# Substitutions in a minibinder against ribosomal protein uL24

The target was the bacterial large ribosomal subunit protein uL24.

Target sequence: MIMKIRKGDTIKVLIGKDKGKTGQVERIFPKTRGVLILSVNEYKRHVKSRARNPASRQGGQKSEIITITKPLPISNVALICPKCKKPTRIGFQIEKGKKIRICKKCSKAID

Starting binder sequence: DTEYLMEMIEYIYEKLDILADPYPEEIRELMDRFEEIYEGEDIDIDEVEAIRNEVAAIYEDYKAAQ

Nothing here was measured; every structure and every effect on binding is a computed prediction.

## Helices 1 and 3 of the binder

Round 1 tested Ile9→Lys in helix 1 of the binder, where the isoleucine rested against target Ile68. After the substitution, the binder was predicted to hold the target more loosely than the starting design did. The variant could not be placed reliably on the target, so its contacts were unknown. A charged side chain was probably a poor partner for the hydrophobic surface at target Ile68, and the isoleucine was retained.

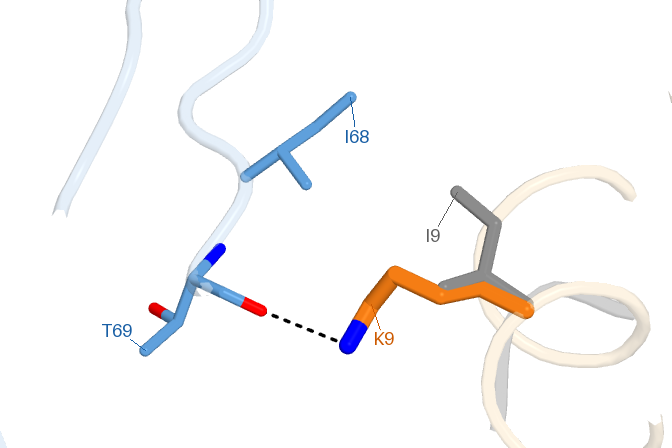
Binder Ile9→Lys beside target Ile68 and Thr69, with the old side chain in gray, the new one in orange and target residues in blue. Each close-up shows one of several predicted models, with close polar atoms joined by dashes; the discussion ignores those that don't recur across predictions.

Round 2 introduced Glu10→Phe at the next binder position, replacing a salt bridge with target Arg27. Predicted binding deteriorated, and the substitution was dropped. The phenylalanine lay against Arg27, but binder Glu14 lost its packing and salt bridge with that arginine, and binder Ile9 lost contact with target Ile68. The ring apparently could not replace the charge pairing and may have shifted its neighbors on the helix.

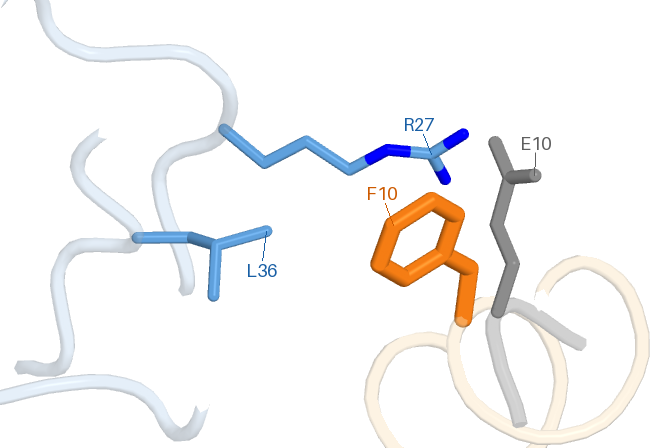
Binder Glu10→Phe with target Arg27 and Leu36.

In round 3, Glu49→Ser changed a residue in binder helix 3 that had no persistent contact with the target. The change left predicted affinity essentially unaltered and was not kept. The serine made no lasting contact either, suggesting that this position contributed little to the interface.

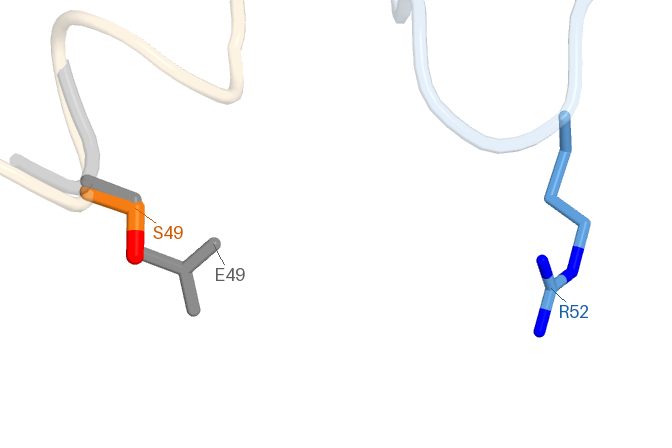
Binder Glu49→Ser with target Arg52.

Round 4 tested Asp17→Phe in binder helix 1. The aspartate sat against target Phe29 and Lys31, hydrogen-bonded to the backbone of target Lys31 and Thr32, and also bonded to the Thr32 side chain. The variant was predicted to hold the target far more loosely than the starting design, which remained the best design so far. No dependable binding geometry emerged. A phenylalanine side chain cannot form these hydrogen bonds, and its bulk probably did not fit against the target loop that had accommodated the small carboxylate.

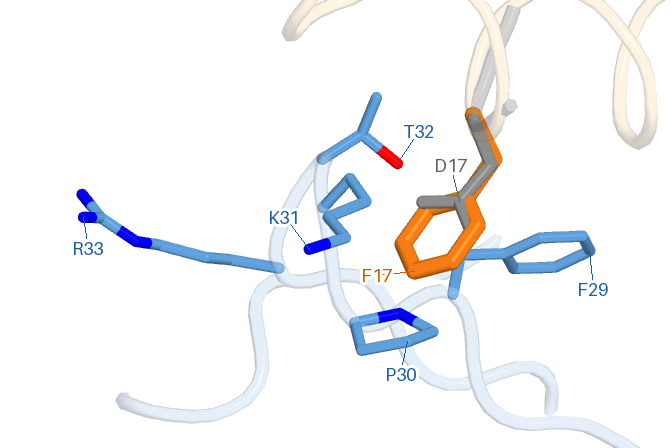
Binder Asp17→Phe, laid onto the earlier design's pose, with target residues Phe29 through Arg33.

## The strand region and the start of helix 1

Round 5 placed Glu41→Tyr in the loop leading into the binder's strand, where the glutamate shared a backbone-to-backbone hydrogen bond with target His46. Modelled binding deteriorated, so the glutamate stayed. The tyrosine leaned on His46 and hydrogen-bonded to it, but the bond between their backbones was gone. Binder Ile45 also lost its backbone bond to target Lys48, and packing was lost between binder Ile43 and target Val47 and between binder Glu14 and target Arg27. Accommodating the ring probably disturbed the pairing of the two backbones.

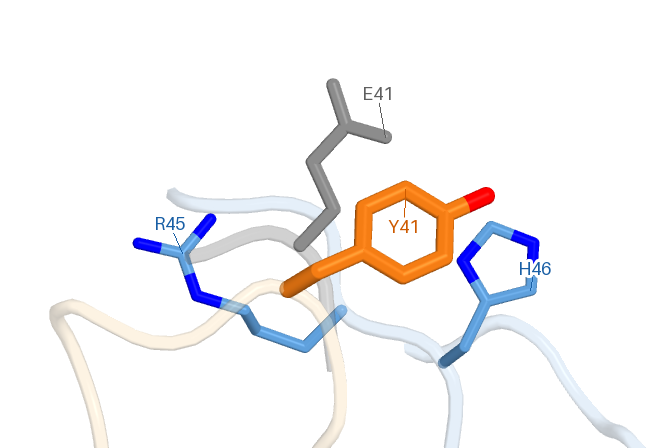
Binder Glu41→Tyr with target Arg45 and His46.

Round 6 tested Met6→Lys in binder helix 1, where the methionine only grazed target Ile66, Thr67 and Ile68. The change increased predicted affinity, and the variant became the best design so far. The lysine settled against target Ile66. Its hydrocarbon stem may have covered the isoleucine while its charged tip stayed in water, an arrangement perhaps unavailable at binder position 9.

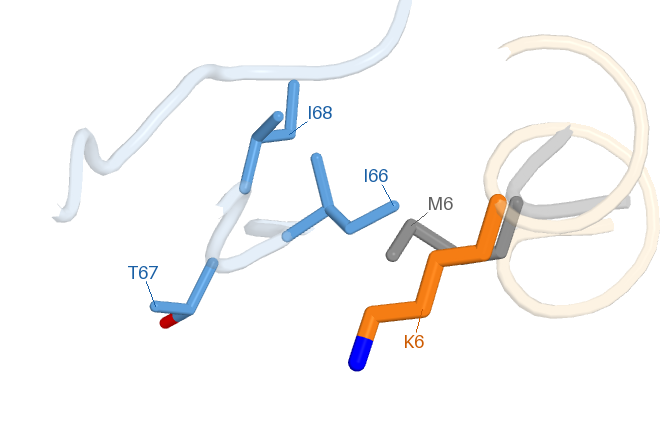
Binder Met6→Lys with target Ile66, Thr67 and Ile68.

Round 7 made Glu41→Asn in the binder now carrying Lys6, again replacing the residue whose backbone paired with target His46. This variant was expected to hold the target about as tightly as the best design so far and was not adopted. Asparagine preserved the backbone hydrogen bond. Together with the tyrosine result, this suggested that backbone geometry mattered more here than negative charge.

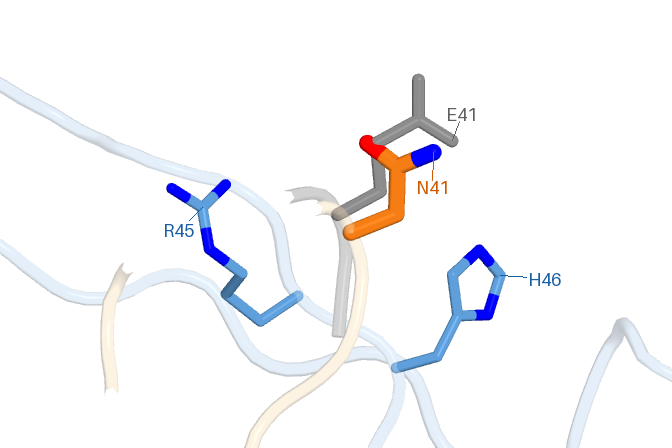
Binder Glu41→Asn with target Arg45 and His46.

Round 8 introduced Asp1→Ser at the binder's N-terminus. The aspartate had formed a salt bridge with target Arg52 in the starting design, but by this stage it merely brushed target Glu64. Predicted binding improved, and Ser1 was carried forward with Lys6. The serine had no stable target contact, so no new interaction explained the gain. Removing a negative charge near Glu64 may have relieved some repulsion.

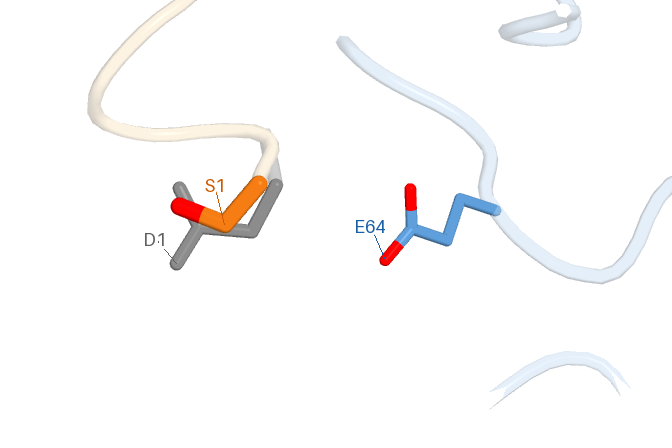
Binder Asp1→Ser with target Glu64.

In round 9, Asp42→Tyr replaced a residue of the binder's strand that lay against target Lys48. The change did not appreciably alter computed affinity and was set aside. The tyrosine reached both His46 and Lys48 of the target, while a salt bridge between binder Asp46 and target Arg50 disappeared. The added packing may have been offset by that loss, or may simply have been worth little.

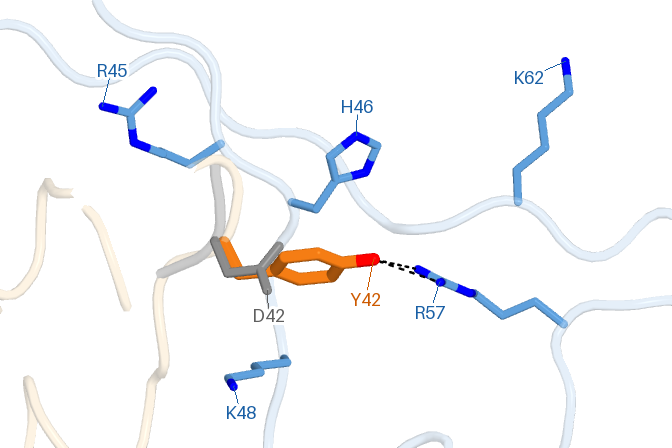
Binder Asp42→Tyr with target Arg45, His46, Lys48, Arg57 and Lys62.

## Helix 1 and the end of helix 2

Round 10 tested Ala20→Val at the end of binder helix 1, where the alanine made only glancing contact with target Lys31 and Thr32. After the substitution, the binder was predicted to hold the target more tightly than the best design so far, and Val20 joined Ser1 and Lys6. The valine nestled against both target residues, and binder Ile45 gained contact with target Val47. The modestly larger, branched side chain probably filled space beside the target loop that alanine had left open.

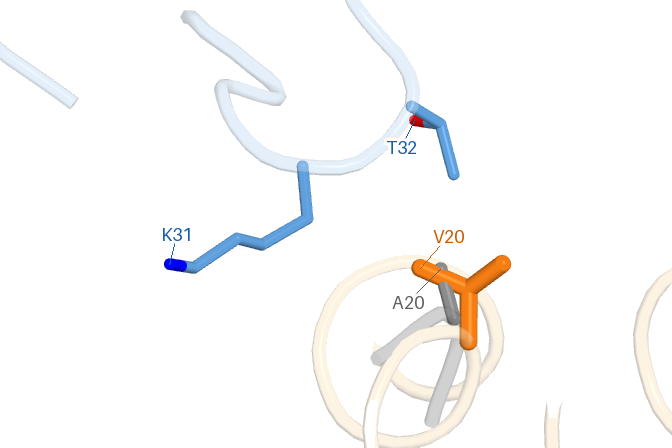
Binder Ala20→Val with target Lys31 and Thr32.

Round 11 made Glu7→Asp in binder helix 1, at a residue with no sustained target contact. Predicted binding remained comparable, and the glutamate was kept. The aspartate also stayed clear of the target, so shortening the side chain while preserving its charge presumably changed little at the interface.

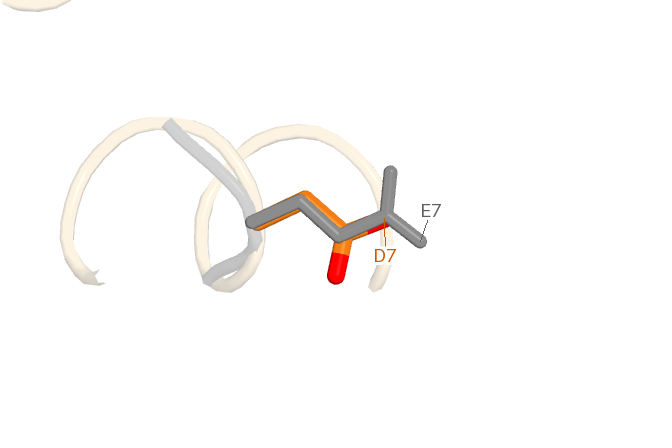
Binder Glu7→Asp, with no target residue near enough to be drawn.

Round 12 introduced Tyr38→Leu in binder helix 2. The tyrosine lay against target Ile68 and Lys70, and its backbone hydrogen-bonded to target Arg45. The change left modelled affinity about the same and was not retained. Leucine preserved all of these interactions. Binder Glu39 gained a backbone hydrogen bond to target Arg45, binder Ile43 switched from target Val47 to Ile68, and binder Ile9 lost contact with that isoleucine. An aliphatic side chain thus appeared able to stand in for the aromatic ring, with some repacking nearby.

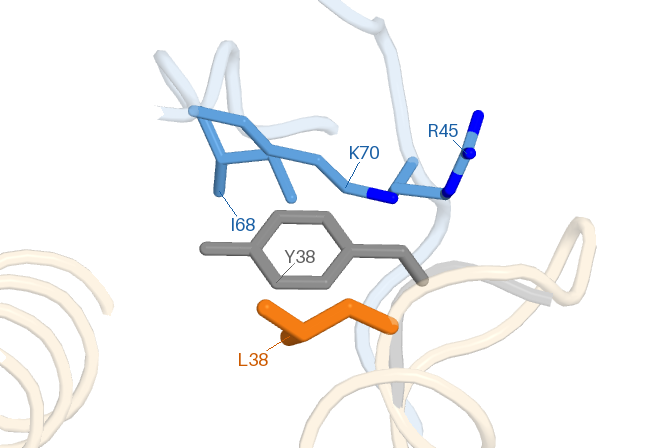
Binder Tyr38→Leu with target Arg45, Ile68 and Lys70.

In round 13, Glu39→Asp shortened a binder residue in the loop after helix 2 that did not consistently touch the target. The variant was predicted to hold the target about as tightly as the best design so far, which stayed unchanged. The aspartate likewise found no regular partner, probably explaining the lack of effect.

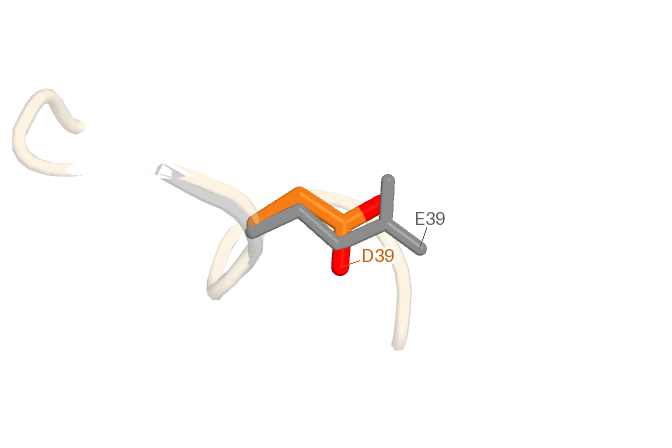
Binder Glu39→Asp, with no target residue within drawing range.

## The N-terminal turn, the strand and the start of helix 2

Round 14 tested Thr2→Ala at the start of binder helix 1, where the threonine contacted target Glu64 and Ile66. Computed binding remained comparable, and the substitution was not carried forward. Alanine still touched Ile66 but no longer reached Glu64, suggesting that the contact with this target glutamate contributed little.

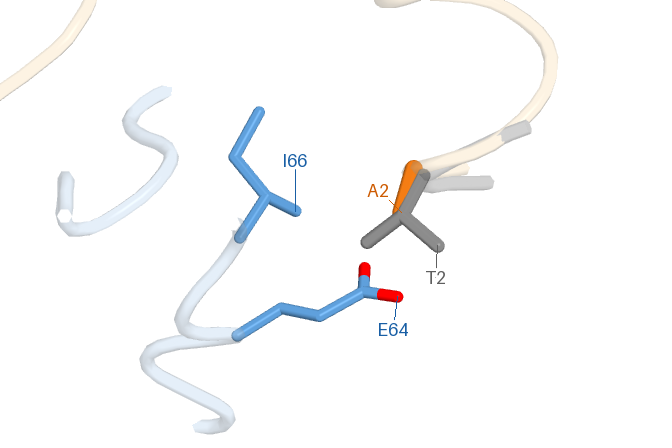
Binder Thr2→Ala with target Glu64 and Ile66.

Round 15 repeated Asp42→Tyr, now in the binder containing Val20, where the aspartate still rested on target Lys48. The change again made no clear difference to predicted affinity and was not kept. The tyrosine contacted target His46 and Lys48 as before, and binder Ile43 moved from target Val47 to Ile68. No salt bridge was lost this time, which favored the interpretation that the ring's extra packing offered little.

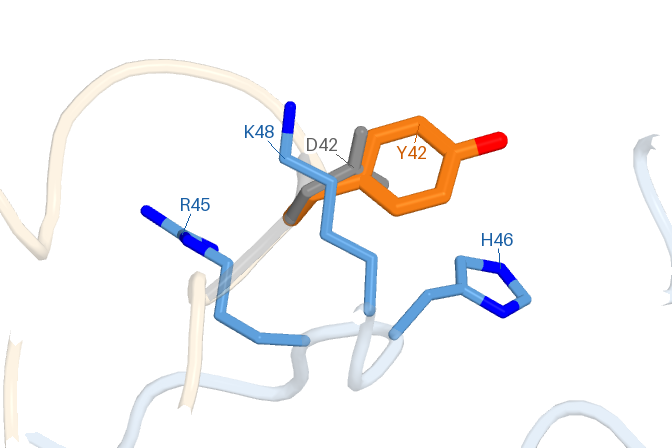
Binder Asp42→Tyr with target Arg45, His46 and Lys48.

Round 16 made Glu25→Asn in binder helix 2, at a position without lasting target contact. The resulting binder was expected to hold the target about as tightly as the best design so far, and the glutamate remained. The asparagine did not engage the target either, so the charge removed was probably too remote to matter.

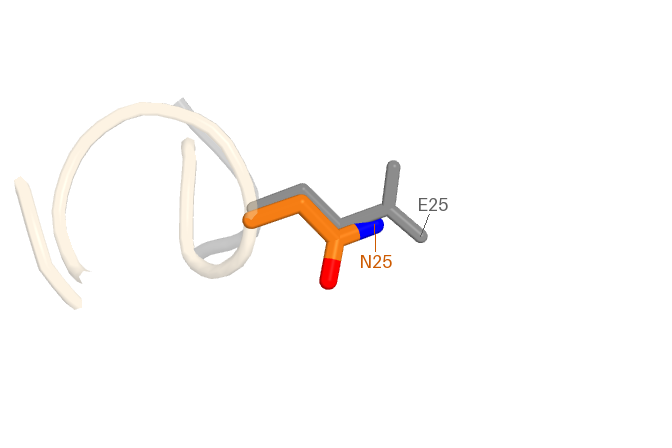
Binder Glu25→Asn, with no target residue close enough to be shown.

## The whole interface

The best design overall came from round 10 and combined Asp1→Ser, Met6→Lys and Ala20→Val. It was predicted to bind far better than the starting design, and its interface was modelled with confidence.

Final binder sequence: STEYLKEMIEYIYEKLDILVDPYPEEIRELMDRFEEIYEGEDIDIDEVEAIRNEVAAIYEDYKAAQ

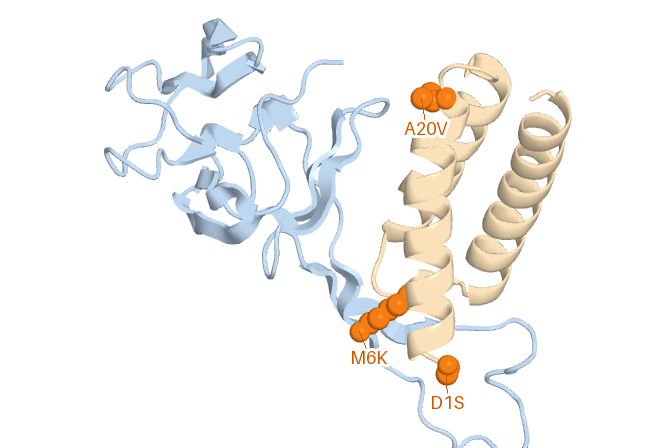
The whole final complex, with the target in pale blue, the binder in pale orange and the side chains that differ from the start as orange spheres.

At the target segment from Phe29 to Thr32, the predictions favored a small hydrogen-bond acceptor at binder position 17, as aspartate provided, and valine over alanine at position 20. Binder Tyr13 and Met31 added packing in this region and binder Asp21 paired with target Lys31, although none of these was varied. Acidic residues appeared to suit the surroundings of target Arg27: glutamate was preferred to phenylalanine at binder position 10, though only binder Glu14 held a salt bridge to that arginine in the final model.

Over target Val47, Ile66 and Ile68, the favored design presented nonpolar surface from binder Leu5, Ile9, Tyr38, Ile43 and Ile45, with leucine an acceptable alternative at position 38. At the edge of this patch, the predictions preferred lysine to methionine at binder position 6, and neutral serine to aspartate at position 1, near target Glu64. They also favored intact backbone pairing of binder residues 41, 43 and 45 with target His46 and Lys48, which either glutamate or asparagine at position 41 supported.

The changes to avoid, according to the predictions, were lysine at binder position 9 and bulky aromatic side chains at positions 10, 41 and especially 17. A ring at binder position 42, alanine at position 2 and the substitutions at the noncontacting positions 7, 25, 39 and 49 were tolerated but brought no predicted gain.